User: The target is a repressor protein, and the binder is an antibody Fv with a heavy chain (HC) and a light chain (LC).

Target: MFSQNLKYLREKKGMEQLDLAKALGRKSASSISEWEKGKYTPKMKTLNEISKLFNVNIDDLMTKDLSSDQNPETIAAHLDYSDLTEEEQKEVENFIDYIRNRRK

Starting design: VH: EVKLQESGGGLVQPGGSLKLSCATSGFTVSDYAMYWVRQTPEKRLEWVAYIMPLEGSTYYPDTVKGRFTISRDNAKNTLYLQMSRLKSEDTAMYYCARDRGLYGMDYWGQGTTVTVSS VL: DIVLTQSPSSLSASLGDTITITCHASQNVHQWLSWYQQKPGNIPKLLIYKASNLQTGVPSRFSGSGSGTGFTLTISSLQPEDIATYYCQQDWGRSLTFGGGTKLEIK

Folding the sequences together gives this model.
């Protein structure tokens, strides 16, 4: 997923590969091109910089399709908890965690 | 706790200059994309400057390109907007905002008013 | 430039109503549309990000939908505190643009 997500995030920001290279303190786009082709994954230091640059956590960057509209967080984000007890709020949060993790 | 507070607005004649500041706390300013957004007297919201995290590439709409400069001082955790050759169309409330990347601009400052009139 | 066109520009509704505000983008912005609320005298507040995701602390009577060029903000069970101007905003590409706003009044 990383290679697809990197290209998508770069395009979302209207960046050419050289623009992304410069944003990461690099002189050329060659590493960007290889990462987007899926030839190799950058080291953790560079992943952390990419994570900061786009404000996306590394786990999502590596494992989720960031171009996808599907988001089980919508259930939790749309719920109004003001009338629920603390225990009921925990139960809702646990169900949301279950949905997020149930991909078989 | 995330806070943003703008300052430096005021009354200025056309052709004049102002430098706006946005004091931030509760986060490292260089870790986020930061925006200056203005709200005109007609209540329209307009982006006027943007600085990327890390190396800090800057971007501007054509309406202000060459006249406005966004910058930051990481040691002071402060964002700036240098405005030059001001026009009456630049009259607005100026906000700084933190861009949370995929999750929108989640924190805005209180704004500082810039009035450009003869 | 990606132009966002909001409809209606103003709206008057009763407490308890459900209302819908639309935002049309001149180009495909995928899911990268946000909604902001600005109450009179206040700063803008993020309501919805990524078309349909509710920001933390926002009541569930607010919802968003759409993708591509057509987007909708729905407010159900209108409350007095919902008096505000609502803005859509996109950030696909290098420019960030806002809609013209929809002023909501409660009669």
């Amino acid at each position: 997923m990383f290679s697809q997500n990197l290209k998508y995030l770069r395009e979302k920001k209207g960046m050419e590969q050289l623009d992304l290279a410069k944003a990461l303190g690099r002189k050329s786009a060659s590493s960007i091109s290889e990462w987007e082709k899926g030839k190799y994954t950058p080291k953790m230091k560079t992943l952390n910089e990419i994570s900061k640059l786009f404000n996306v956590n590394i786990d999502d960057l590596m494992t989720k399709d960031l171009s996808s509209d599907q988001n089980p967080e919508t259930i939790a984000a749309h719920l109004d908890y003001s009338d629920l007890t603390e225990e009921e709020q925990k139960e809702v949060e646990n169900f949301i965690d279950y949905i997020r993790n149930r991909r078989k | 706790e995330v806070k943003l507070q703008e300052s430096g607005g005021g009354l200025v004649q056309p052709g004049g200059s102002l430098k706006l500041s946005c004091a931030t706390s509760g986060f490292t300013v260089s870790d986020y994309a930061m925006y200056w957004v203005r709200q005109t007297p007609e209540k329209r919201l307009e982006w006027v400057a943007y600085i990327m995290p890390l190396e800090g590439s800057t971007y501007y709409p054509d309406t202000v390109k060459g006249r406005f400069t966004i910058s930051r001082d990481n040691a002071k955790n402060t964002l700036y907007l240098q405005m030059s050759r001001l026009k009456s169309e630049d009259t607005a409330m100026y906000y700084c905002a933190r861009d949370r990347g995929l999750y929108g601009m989640d924190y805005w400052g209180q704004g500082t008013t810039v009035t450009v009139s003869s | 430039d990606i132009v966002l066109t909001q409809s209606p520009s103003s709206l008057s509704a009763s407490l308890g109503d459900t209302i819908t505000i639309t935002c049309h983008a001149s180009q495909n912005v995928h899911q990268w549309l946000s909604w902001y609320q600005q109450k009179p005298g206040n700063i803008p507040k993020l309501l919805i990000y990524k078309a349909s995701n509710l920001q933390t602390g926002v009541p569930s009577r607010f919802s968003g939908s759409g993708s591509g060029t057509g987007f909708t903000l729905t407010i159900s069970s209108l409350q007095p505190e919902d008096i505000a101007t609502y803005y859509c905003q996109q950030d696909w590409g290098r420019s960030l643009t806002f809609g013209g706003g929809t002023k909501l009044e409660i009669k």

What is the site like?

Advisor: It spans helices and adjoining loops. Target Y8, K12, K13, D19, E49, K52 and L53 lie in helices, while G14, M15, G25 and N55 lie in loops. Numbering runs sequentially along each chain, not by an antibody scheme. All structures and binding outcomes here are computed, not measured.

User: What does LC D91Q do?

Advisor: It brings a large predicted loss, so the starting design remains the incumbent, the best so far. In CDR-L3, LC D91 forms a salt bridge with target K12. Glutamine is longer and uncharged, which probably undoes that pairing, but the mutant cannot be placed reliably on the target, so its contacts are unknown.

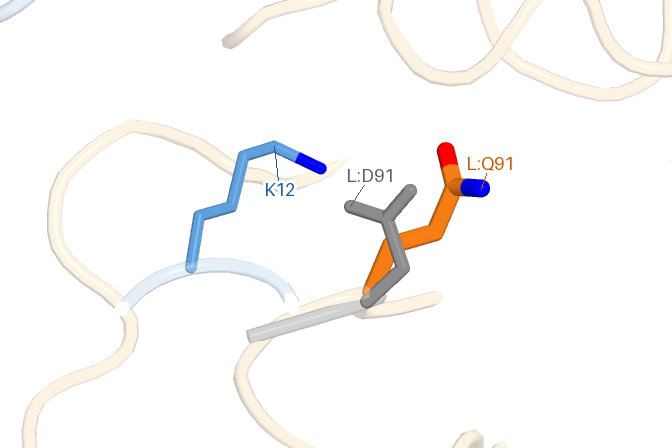
LC D91Q is laid onto the earlier pose, with the old side chain gray, the new one orange and target K12 blue. The close-ups each come from a single predicted structure, whose polar contacts are dashed; a bond that most other predictions lack is treated as absent in the text.

User: How does HC L54M fare?

Advisor: Predicted affinity is about the same, and the incumbent stays. At this CDR-H2 position, leucine and methionine both rest against target E49, K52 and L53. Either hydrophobic side chain seems able to cover this patch, where even the charged residues offer nonpolar stems.

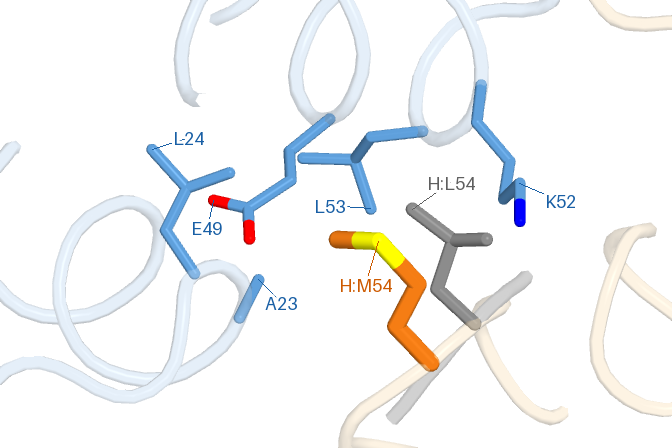
HC L54M is shown with target E49, K52 and L53.

User: And LC L54V, on the other chain?

Advisor: Predicted binding is essentially unchanged, so leucine is retained. This CDR-L2 residue has no lasting contact with the target as either leucine or valine, so shortening it has little to disturb at the interface.

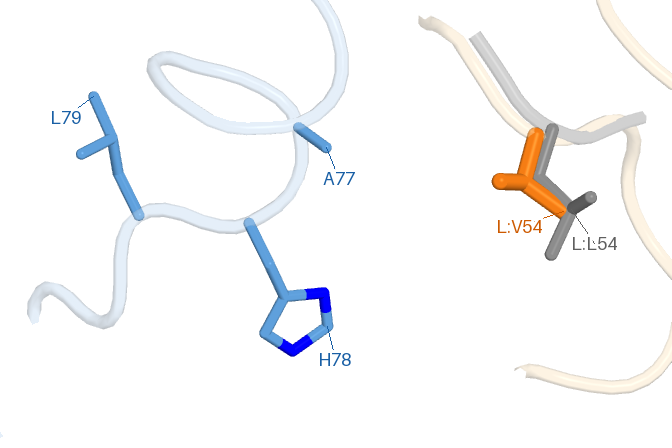
LC L54V appears with target A77, H78 and L79.

User: What happens with LC R94D?

Advisor: This mutant is predicted to bind far worse and is dropped. LC R94, in CDR-L3, lies against target G14, hydrogen-bonds to its backbone and forms a salt bridge with target D19. No dependable pose emerges with aspartate. It presumably lacks the reach and hydrogen-bond donors for that role, and it brings negative charge toward an acidic partner.

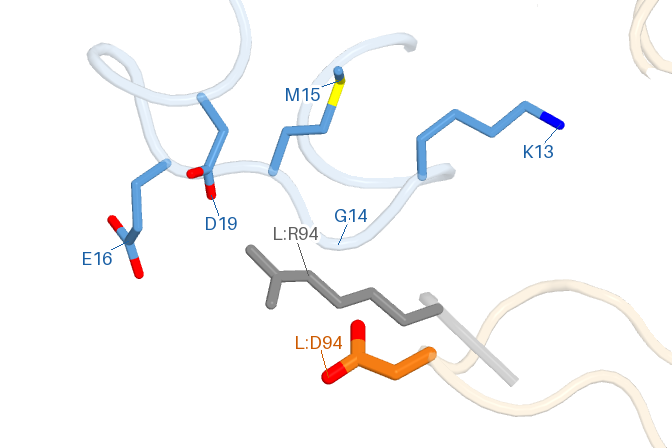
LC R94D is overlaid on the earlier pose near target G14, E16 and D19.

User: What about LC G93Q?

Advisor: Predicted affinity is lower, so glycine stays. The backbone of LC G93 hydrogen-bonds to the backbone of target K12, holding CDR-L3 close to the target. The mutant's placement is uncertain, but a side chain may crowd this approach or disfavor a loop shape that glycine adopts easily.

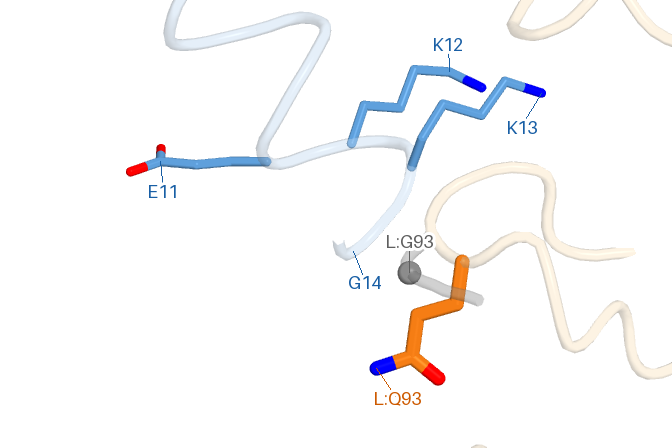
LC G93Q is laid onto the earlier pose beside target E11, K12, K13 and G14.

User: What comes of HC Y103I?

Advisor: There is no clear predicted gain or loss, and the incumbent stands. HC Y103 in CDR-H3 only grazes target N55 and D60, and isoleucine makes no consistent contact. Elsewhere, HC M52 picks up packing against target K13. The aromatic ring appears to contribute little here.

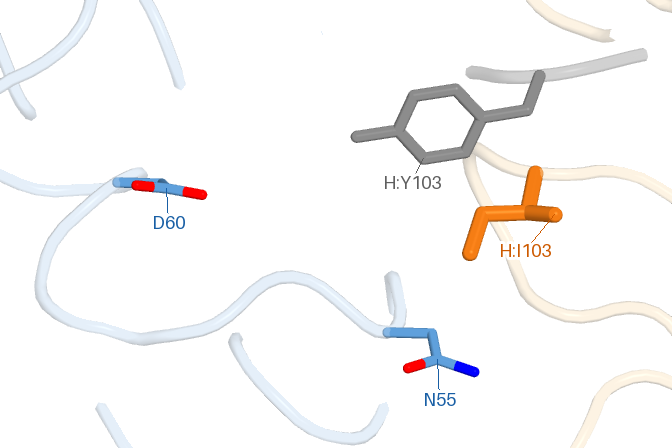
HC Y103I is shown with target N55 and D60.

User: How about LC L54I?

Advisor: It is predicted to bind about as well as the incumbent and is not adopted. Like leucine and valine, isoleucine finds no steady partner on the target. HC L102 loses its packing on target V56, at no evident cost.

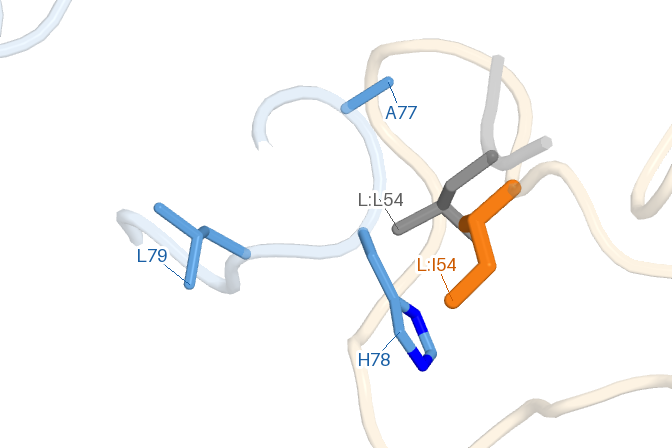
LC L54I is drawn with target A77, H78 and L79.

User: What does HC Y59W do?

Advisor: It gives a predicted gain and becomes the incumbent. Tyrosine at this CDR-H2 position only brushes target M15, whereas tryptophan packs against it, and HC M52 now joins in. The larger ring plausibly gives the flexible, nonpolar methionine a better surface to lie on. The gain comes even though HC L54 loses contact with target L53, and LC Q31 loses its hydrogen bond to the backbone of target L66.

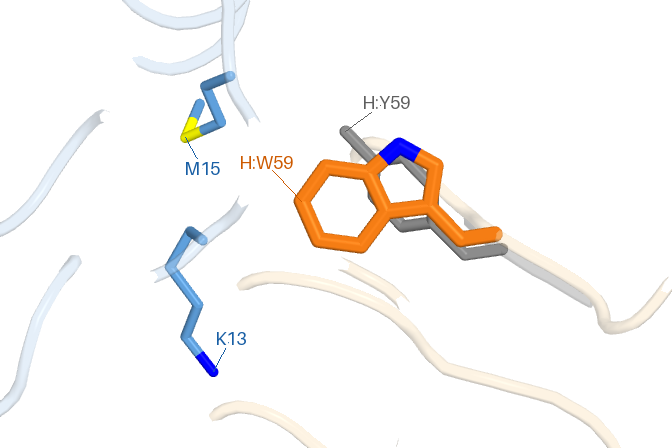
HC Y59W appears beside target K13 and M15.

User: On that background, what does LC D91N do?

Advisor: The mutant is predicted to bind worse, so aspartate is kept. In the incumbent, LC D91 engages target K12 through both a backbone hydrogen bond and a salt bridge. Asparagine preserves the hydrogen bond but loses the bridge. Because the side chains are nearly the same size, this points to the charge itself as important.

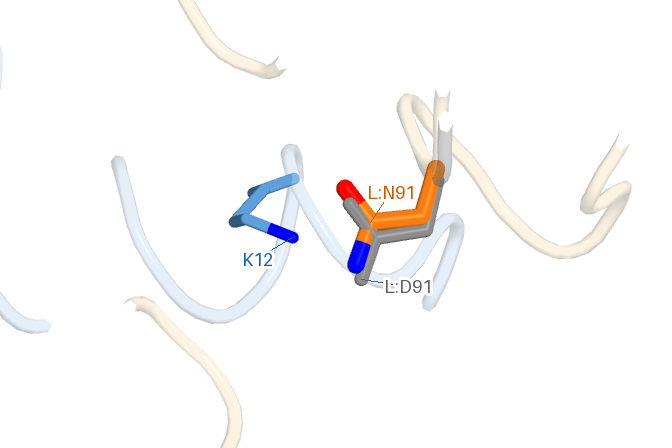
LC D91N is shown with target K12.

User: And LC D91S?

Advisor: Predicted affinity is far lower, and the incumbent holds. Serine is short and neutral, so it cannot reproduce the salt bridge to target K12, and the mutant has no trustworthy pose. Taken with glutamine and asparagine, it suggests that polarity alone cannot replace the carboxylate.

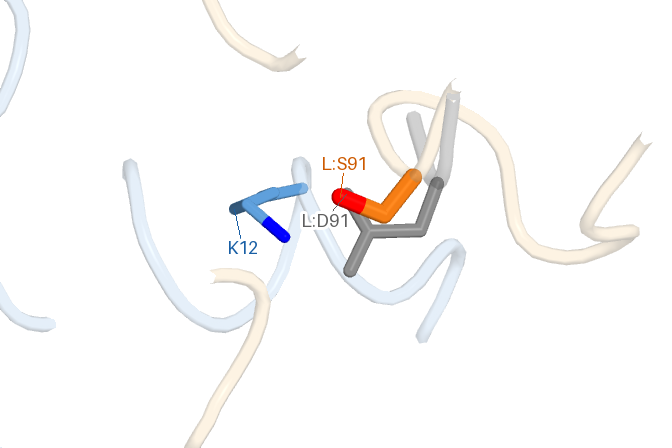
LC D91S is overlaid on the earlier pose next to target K12.

User: What is the effect of LC H30F?

Advisor: A large predicted loss, so histidine remains. LC H30 in CDR-L1 makes only glancing contact with target Y8, and the phenylalanine mutant cannot be positioned with confidence. That faint contact does not explain so large an effect.

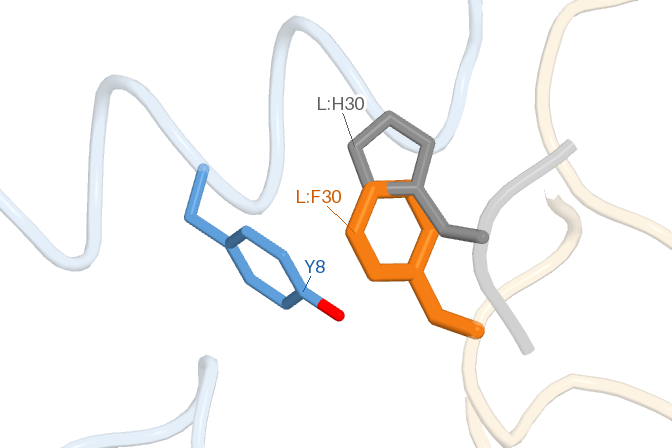
LC H30F is drawn with target Y8.

User: How does HC Y32A fare?

Advisor: It is predicted to bind better, and it joins HC Y59W in the incumbent. By this stage, the CDR-H1 tyrosine only skims target N55, and alanine has no regular target contact. Meanwhile, HC L54 regains its packing on target L53. Removing the ring may let the neighboring loops settle differently, though the contacts do not establish the cause.

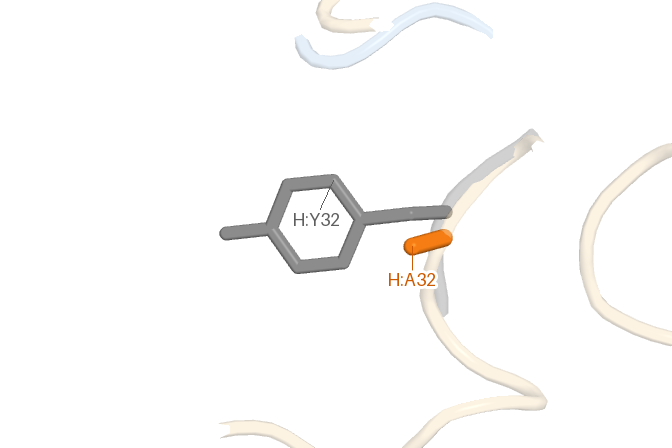
HC Y32A is shown with the old binder laid onto the new pose and no target residue close enough to draw.

User: What happens with HC E55R?

Advisor: Predicted affinity is higher, and this substitution is carried forward too. In CDR-H2, glutamate lies against target A23 and G25. Arginine hydrogen-bonds to the backbone of target A23, packs against target L24 and G25, and forms a salt bridge with target E49. The benefit could come from these new contacts or from removing a negative charge near that target glutamate.

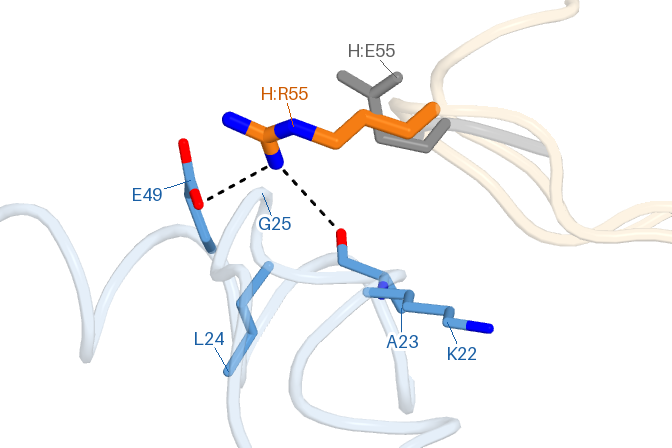
HC E55R appears with target A23, L24, G25 and E49.

User: What about HC A33E?

Advisor: The result is a predicted loss, so alanine stays. HC A33 in CDR-H1 has no persistent target contact. Glutamate reaches target K13 and forms a salt bridge, but HC D99 in CDR-H3 loses its own bridge to that lysine. The new acid seems to displace an existing partner, perhaps with the added cost of crowding negative charges together.

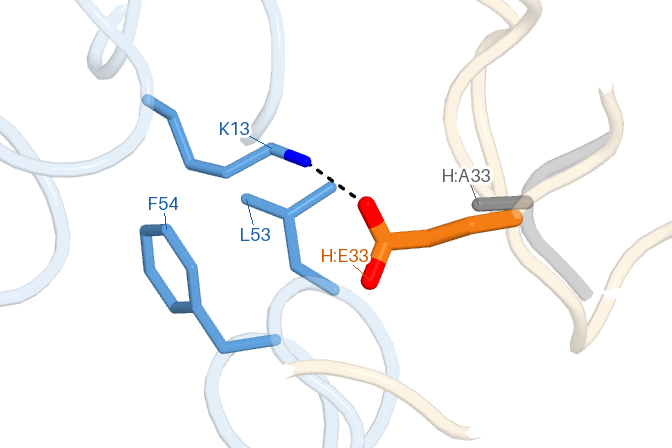
HC A33E is shown with target K13, L53 and F54.

User: What does HC R55I do?

Advisor: Predicted binding is about level, and the incumbent keeps arginine. Isoleucine gives up the hydrogen bond to target A23 and the salt bridge to target E49, and only lightly touches target K22 through G25. Since this costs so little, the earlier predicted gain may owe more to removing glutamate than to arginine's particular contacts.

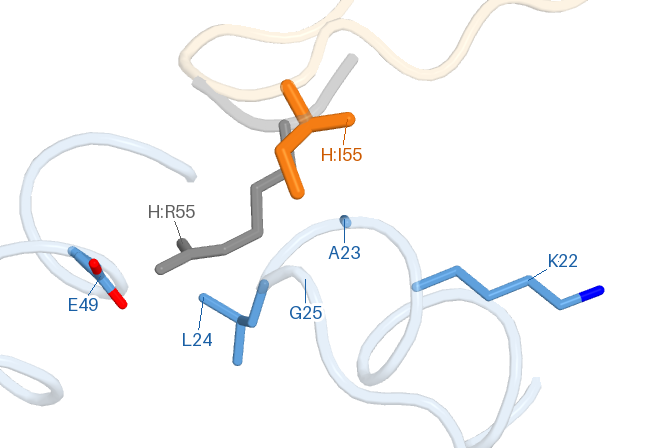
HC R55I is drawn with target K22, A23, L24, G25 and E49.

User: How does LC G93I compare?

Advisor: It is predicted to bind far worse and is set aside. Isoleucine loses glycine's backbone hydrogen bond to target K12 and scarcely meets that residue. The disruption spreads: LC D91 loses its salt bridge to target K12, HC Y50 its hydrogen bond to target K13, and HC W59 its packing on target M15. A new hydrogen bond from LC R94 to the target K13 backbone does not compensate. As with glutamine, the likely reading is that this close approach leaves little room for a side chain.

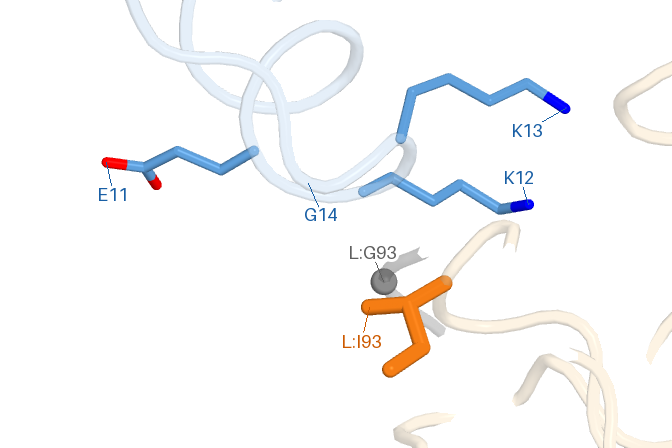
LC G93I appears beside target E11, K12, K13 and G14.

User: And HC R55P?

Advisor: That substitution causes a large predicted loss and is not kept. Proline packs against target A23 and L24 but lacks arginine's hydrogen bond and salt bridge, and neighboring HC L54 loses its packing on target E49 and K52. Isoleucine also lacks those polar contacts and is tolerated, so the likelier cause is proline's constrained backbone distorting CDR-H2.

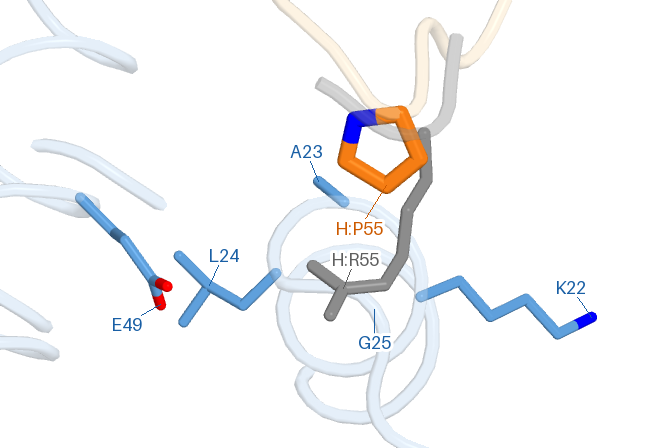
HC R55P is shown with target A23, L24, G25 and E49.

User: What comes of LC S52Y?

Advisor: Predicted affinity hardly moves, so serine is retained. LC S52 in CDR-L2 just grazes target T74. Tyrosine hydrogen-bonds to target D69 and the backbone of target Q70, and packs along target Q70, N71 and P72. The contacts do not explain why this brings no benefit, though ordering and dehydrating a polar stretch could offset what they offer.

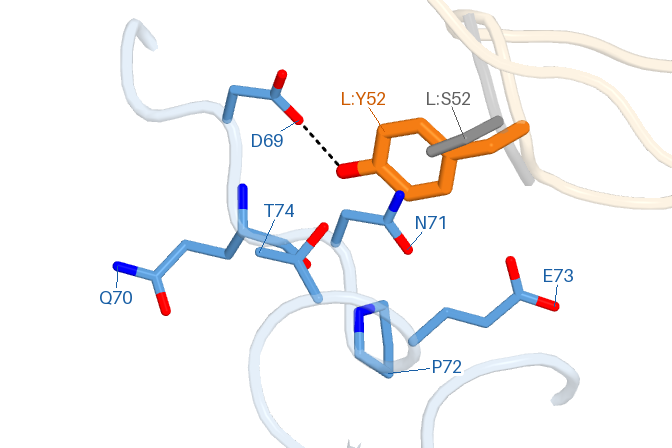
LC S52Y is drawn with target D69, Q70, N71, P72 and T74.

User: Which design is best overall?

Advisor: The incumbent carrying HC Y32A, E55R and Y59W, with the LC unchanged. It is predicted to bind far better than the starting design, and its interface is modelled with confidence.

Final design: VH: EVKLQESGGGLVQPGGSLKLSCATSGFTVSDAAMYWVRQTPEKRLEWVAYIMPLRGSTWYPDTVKGRFTISRDNAKNTLYLQMSRLKSEDTAMYYCARDRGLYGMDYWGQGTTVTVSS VL: DIVLTQSPSSLSASLGDTITITCHASQNVHQWLSWYQQKPGNIPKLLIYKASNLQTGVPSRFSGSGSGTGFTLTISSLQPEDIATYYCQQDWGRSLTFGGGTKLEIK

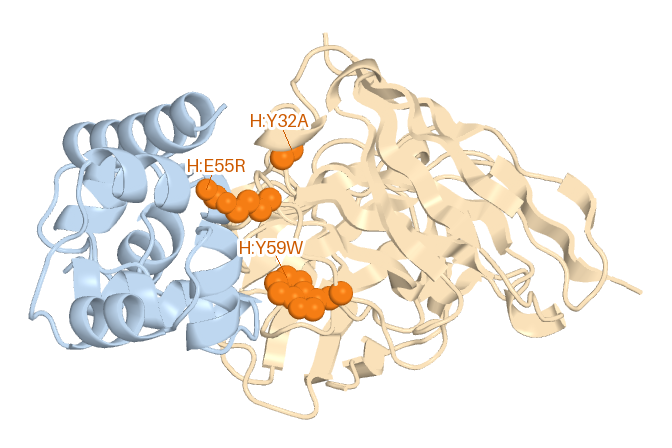
The whole final complex shows the target in pale blue, the binder in pale orange and the side chains from HC Y32A, E55R and Y59W as orange spheres.

User: So what does this target want from a binder?

Advisor: The predictions favor a closely fitted CDR-L3: aspartate at LC 91 to pair with target K12, glycine at LC 93 to meet that lysine's backbone, and arginine at LC 94 for target G14 and D19. The rings of LC W32 and W92 pack against target Y8 and K12, HC Y50 and D99 hold target K13, HC D31 pairs with target K52, and HC L102 covers target L9, K12 and V56, although no mutant tests these binder residues directly.

In the HC, the predictions favor a broad aromatic ring at 59 against target M15, leucine or methionine at 54 beside target E49 and K52, and alanine over tyrosine at 32. At HC 55, arginine is favored over glutamate, with isoleucine doing about as well.

They argue against neutralizing LC D91, reversing the charge of LC R94, adding bulk at LC 93, and placing phenylalanine at LC 30, proline at HC 55 or a competing acid at HC 33. The CDR-L2 substitutions tried bring no predicted gain, even when they add contacts.